Q: The target is hemerythrin from Alphaproteobacteria, with this sequence: MNEQAIAPGERVVDVRIIDPGVRHTIIQQLFSHLRDGQTLQLVVDHNPRRLKLLLEAGSGGRFSWDDLESGPDVWRVRIGRGGRA

The starting minibinder is: EYEFTEVGDALVMVLPFEPPEDDSEGLALIIYNKKTKKIQAYAQKADPNGNVYVRKKGKFEASFDKNDPDVIIVKEIDKDGTETFTFRRKKQ

A: All structures and binding effects here are computed predictions, and only experiments could confirm them.

Q: What happens when the binder's Val12, in strand 2, goes to Phe, along with Pro19 to Gln in a loop?

A: The mutant is expected to be a weaker binder. Valine rests against the target's helical Thr25 and Ile26, and phenylalanine adds target Val22, but the binder shifts and its Leu15 loses a backbone hydrogen bond to target Arg11. The ring may be too bulky, though position 19, which makes no lasting contact in either form, could also matter.

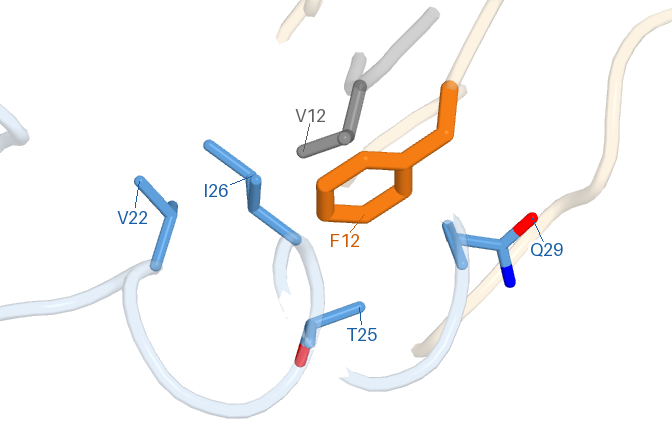
Val12 to Phe, with the old side chain gray, the new one orange, and target Val22, Thr25, Ile26 and Gln29 blue. Here and below, any dashes link polar atoms that lie close in one sampled model; the text goes by what most predictions agree on, which may be fewer bonds.

Q: And Asp47 to Ile, in strand 4?

A: That is a predicted loss. Isoleucine reaches target Ile6, where aspartate had no stable partner. The binder moves, however: backbone pairing with target Val12 passes from its Val52 to its Asn51, and its Leu15 lets go of target Arg11. The new hydrophobic contact apparently does not pay for the rearrangement.

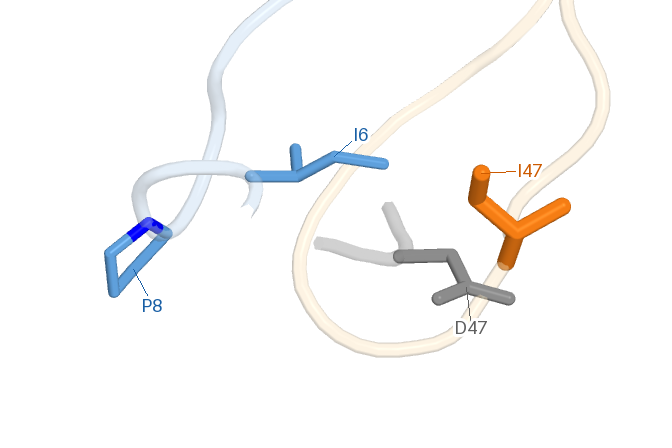
Asp47 to Ile, with target Ile6 and Pro8.

Q: What about Ala46 to Val, in the same strand?

A: Weaker binding is predicted. The alanine has no regular contact with the target, and the mutant cannot be placed reliably, so the contacts offer no explanation.

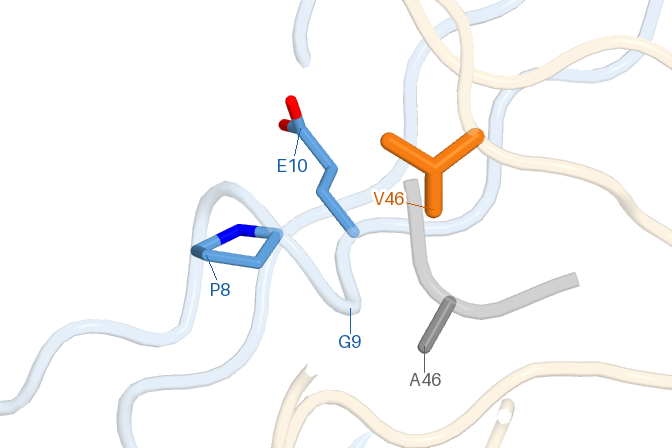
Ala46 to Val, overlaid on the earlier pose, with target Pro8, Gly9 and Glu10.

Q: How does Pro48 to Trp fare, in the following loop?

A: It also comes out as a predicted loss. Proline does not engage the target, and the mutant's position is uncertain. A large indole might suit this loop poorly, but that is conjecture.

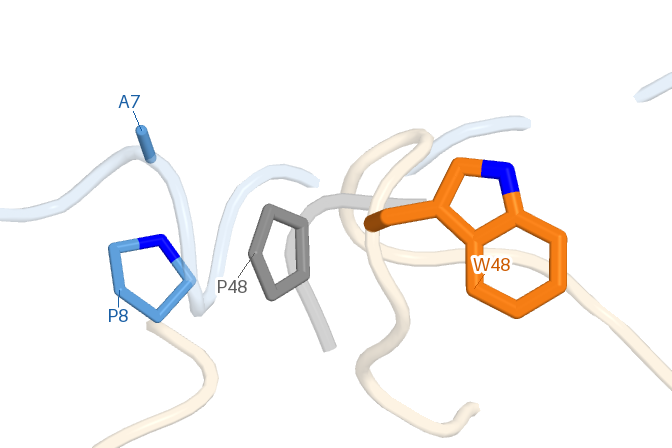
Pro48 to Trp, overlaid on the earlier pose, with target Ala7 and Pro8.

Q: Suppose Pro48 goes to Tyr, with Lys90 to Ser near the binder's end?

A: Predicted binding is about unchanged, so the starting sequence remains the working design. Tyrosine grazes target Ala5 and Ile6, while serine drops lysine's faint contact with target Gln29 and Ser32. As the binder shifts, its Glu25 and Gly26 bond to target Arg11 and its Leu15 stops doing so. The gains and losses may cancel.

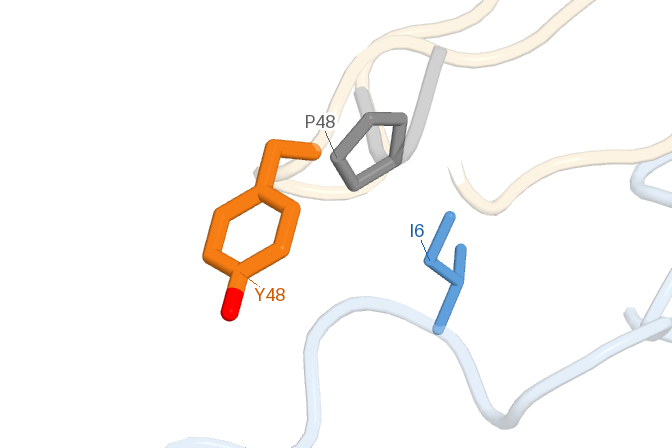
Pro48 to Tyr beside target Ile6, with the old binder overlaid on the new pose.

Q: What does Leu29 to Ala do in strand 3?

A: It is expected to make a weaker binder. Leucine lies against target Ile26, which alanine does not reach. The binder resettles, gaining some contacts but losing hydrogen bonds to target Arg11 and Val12. This part of the helix seems to need a longer hydrophobic partner.

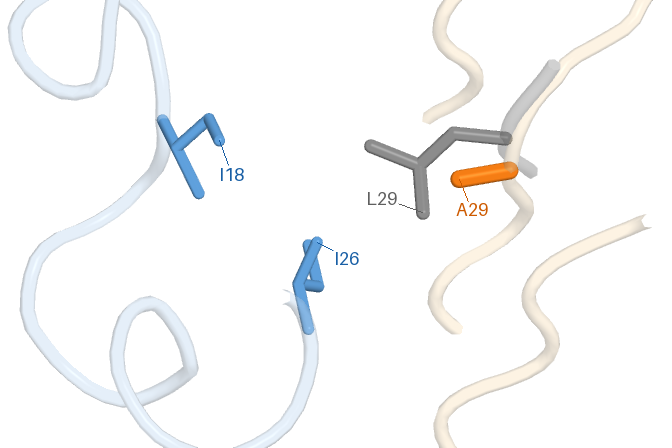
Leu29 to Ala, with target Ile18 and Ile26.

Q: And Val14 to Lys in strand 2, together with Glu18 to Pro in the next loop?

A: The pair gives a predicted loss. Valine sits against target Gln29, Leu30 and His33, while the glutamate has no consistent partner. No dependable arrangement emerges for the mutant. A charge beside target Leu30 or a stiffened loop could be responsible, and the two cannot be separated.

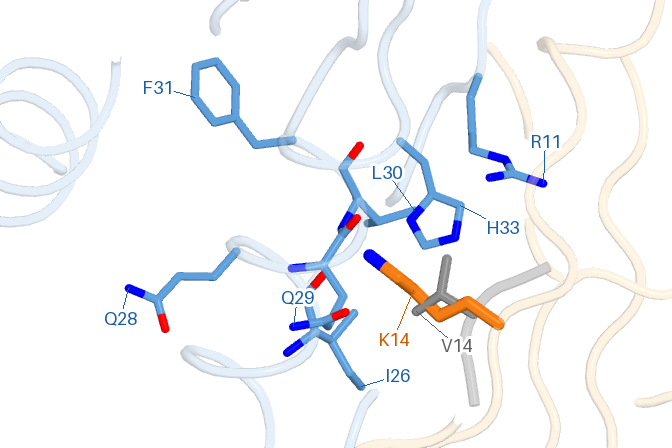
Val14 to Lys, overlaid on the earlier pose, with target residues including Gln29, Leu30 and His33.

Q: What about Asn51 to Asp, in strand 5?

A: This mutant is expected to be a much weaker binder. Asparagine only brushes target Val12, and the mutant's placement is unclear, so the contacts do not account for the size of the effect. Repulsion from nearby target Glu10 is one possibility.

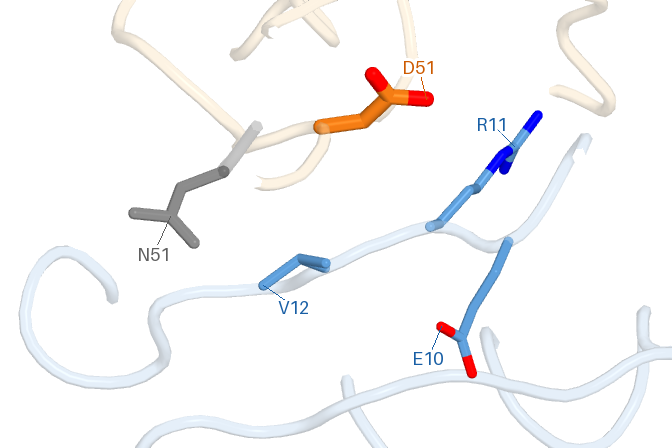
Asn51 to Asp, with target Glu10, Arg11 and Val12.

Q: How does Ile31 to Phe turn out, in strand 3?

A: The predicted loss is large. Isoleucine nestles against target Ile26, whereas phenylalanine yields no trustworthy model of the complex. Both are hydrophobic, which suggests that the ring's size or shape is the problem.

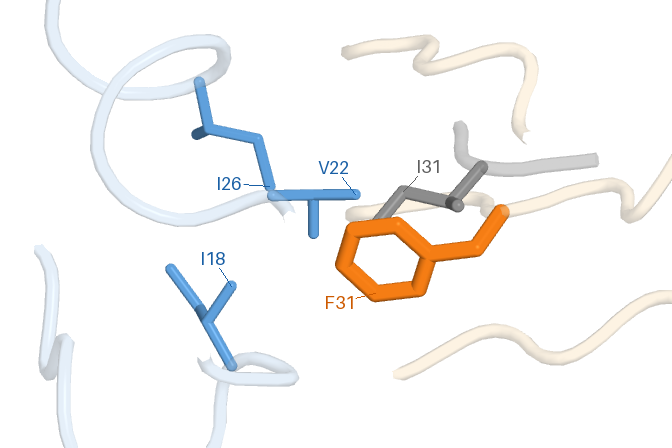
Ile31 to Phe, with target Ile18, Val22 and Ile26.

Q: And Ala10 to Lys, in strand 2?

A: That is a predicted gain, and the mutant becomes the working design. Alanine had no lasting contact, but lysine forms a salt bridge with target Asp19 and lies along target Val22. Its charged tip and hydrocarbon stem plausibly suit this mixed patch. The binder also shifts, bringing its Leu27 onto target Val13 and its Ile31 onto target Val22, while its Val14 leaves target His33.

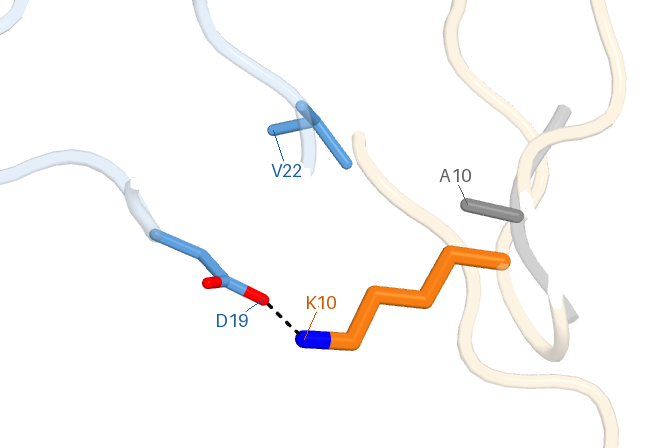
Ala10 to Lys, with target Asp19 and Val22.

Q: With Lys10 in place, what comes of Pro16 to Leu in strand 2 and Ala41 to Val in strand 4?

A: The result is expected to be a stronger binder, and both replacements join the working design. Proline touched target Arg11; in the shifted complex, leucine meets target His33, and binder Gln44 hydrogen bonds to that arginine. Position 41 stays out of contact. Leucine's reach is a tempting explanation, but neither replacement is tested alone.

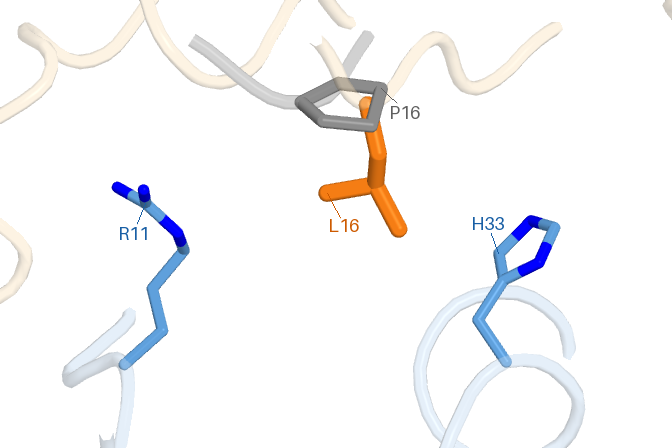
Pro16 to Leu, with target Arg11 and His33.

Q: What about Val52 to Lys, in strand 5?

A: Predicted binding weakens. Valine covers target Val13 and Ile17, and lysine gives up both, making a backbone hydrogen bond with target Val12 instead. That bond probably cannot make up for a nonpolar side chain on this surface.

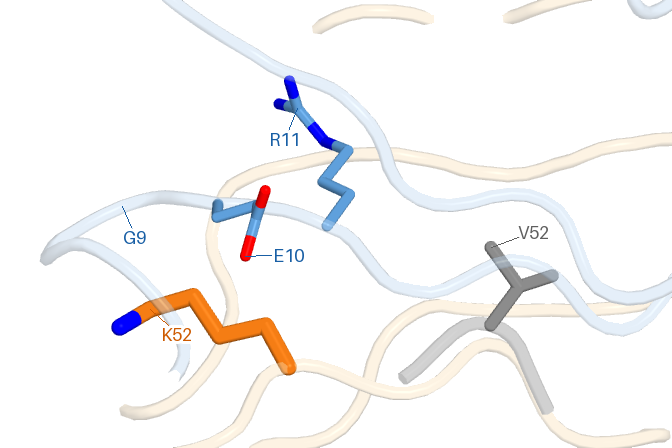
Val52 to Lys near target Gly9, Glu10 and Arg11, with the old binder overlaid on the new pose.

Q: And Glu3 to Arg in strand 1, combined with Val14 to Asn?

A: There is little predicted difference, and neither is kept. Position 3 has no regular target partner either way. Asparagine exchanges valine's packing against target Gln29 for hydrogen bonds to Gln29 and His33, but binder Leu16 loses that histidine and binder Lys10 slips off target Val22. A small polar residue appears tolerable at 14, at least in this pairing.

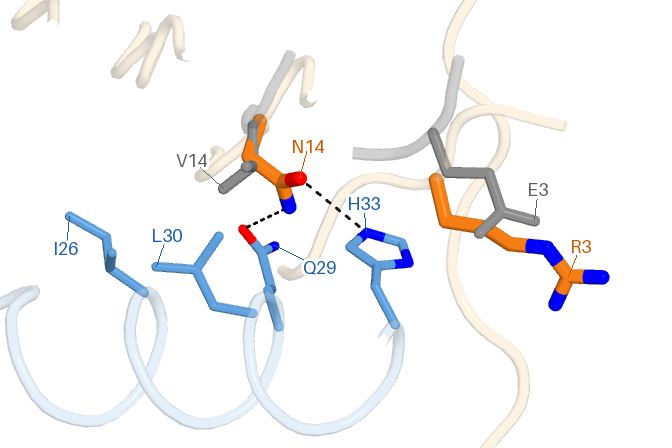
Val14 to Asn and Glu3 to Arg, with target Ile26, Gln29, Leu30 and His33.

Q: What if Val14 goes to Tyr?

A: A large predicted loss follows. Tyrosine makes more contacts than valine, hydrogen bonding to target His33 and the Gln29 backbone and touching target Leu30. Elsewhere, though, binder Val12, Leu16 and Ile31 lose target Thr25, His33 and Val22, respectively. The ring seems to win its contacts at the expense of the surrounding interface.

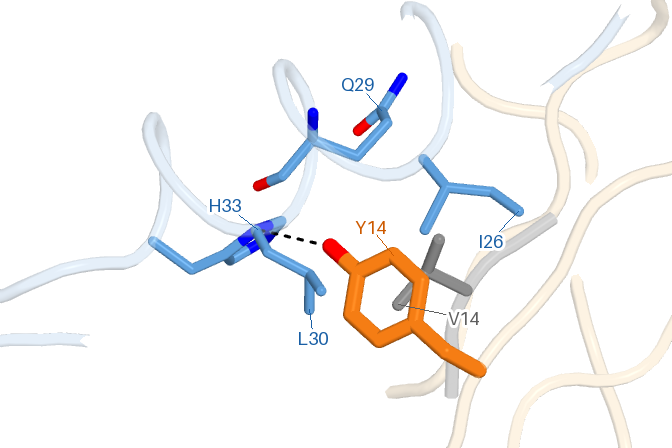
Val14 to Tyr, with target Ile26, Gln29, Leu30 and His33.

Q: How about the binder's Val12 to Asn?

A: It is expected to be a weaker binder. Asparagine keeps valine's contacts with target Val22 and Ile26 and its backbone bond to target Gln29, but loses target Thr25. The binder shifts, and its Gln44 releases target Arg11. A polar amide is probably a poor match for this largely nonpolar spot.

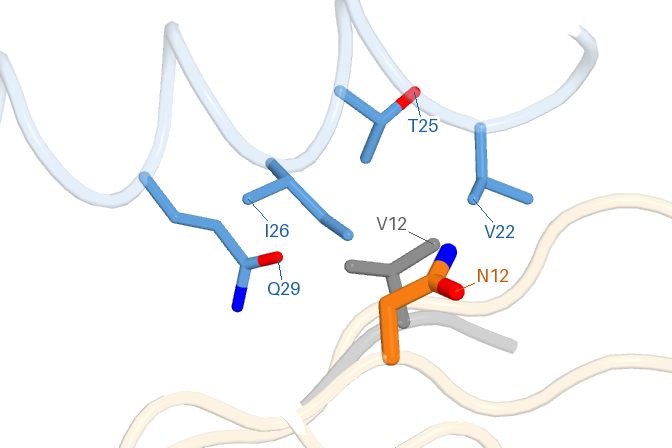
Val12 to Asn, with target Val22, Thr25, Ile26 and Gln29.

Q: And Glu25 to Gln, in the loop before strand 3?

A: This brings a predicted gain and enters the working design. Glutamate had no settled contact, whereas glutamine rests on target Gly9. In the adjusted complex, binder Val7 reaches target Val22 and binder Val14 gains target Leu30 and a backbone bond to target Gln29, although binder Lys10 and Gln44 lose some contacts. Removing a negative charge near target Glu10 may help.

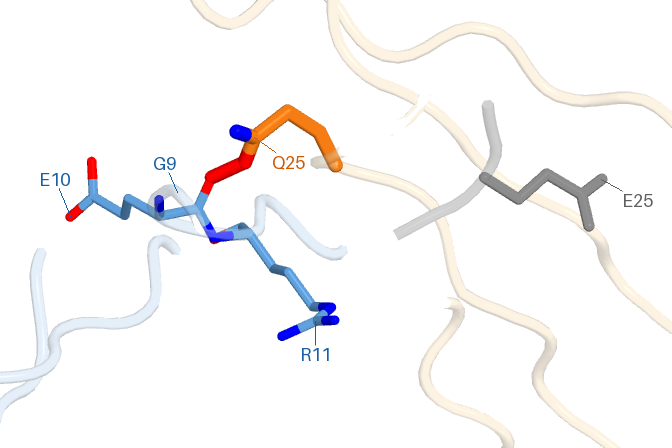
Glu25 to Gln near target Gly9, Glu10 and Arg11, with the old binder overlaid on the new pose.

Q: Which design comes out best overall?

A: The one carrying Ala10 to Lys, Pro16 to Leu, Ala41 to Val and Glu25 to Gln. It is expected to be a much stronger binder than the start, and its interface is modelled with confidence. Its sequence is: EYEFTEVGDKLVMVLLFEPPEDDSQGLALIIYNKKTKKIQVYAQKADPNGNVYVRKKGKFEASFDKNDPDVIIVKEIDKDGTETFTFRRKKQ

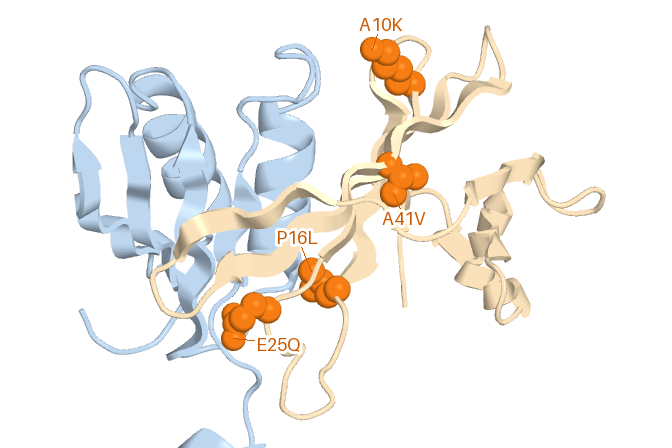
The whole final complex, with the target pale blue, the binder pale orange and the side chains that differ from the start as orange spheres.

Q: So what does this target want from a binder?

A: The predictions favor a sheet of aliphatic side chains against the target's Val22, Thr25, Ile26 and Leu30, supplied by binder Val7, Val12, Val14, Leu29 and Ile31. Binder Leu27, Tyr42 and Val52 extend the packing over the target's strand and loop from Arg11 to Ile18, and binder Leu16 touches target Arg11 and His33.

Around that core, they favor a positive side chain at binder position 10 for target Asp19, and neutral glutamine over glutamate at 25. Target Gln29 takes hydrogen bonds from binder Thr5 and the backbone of strand 2, while target Arg11 pairs with binder Glu18 and the loop's backbone.

They disfavor shrinking binder Leu29 to alanine, and placing asparagine at 12, aspartate at 51 or lysine at 52. Aromatic rings look best avoided at 14 and 31, and possibly at 12, and the larger or more hydrophobic residues tried at 46 to 48 bring no predicted gain. A new contact seems worthwhile only when the rest of the interface can accommodate it.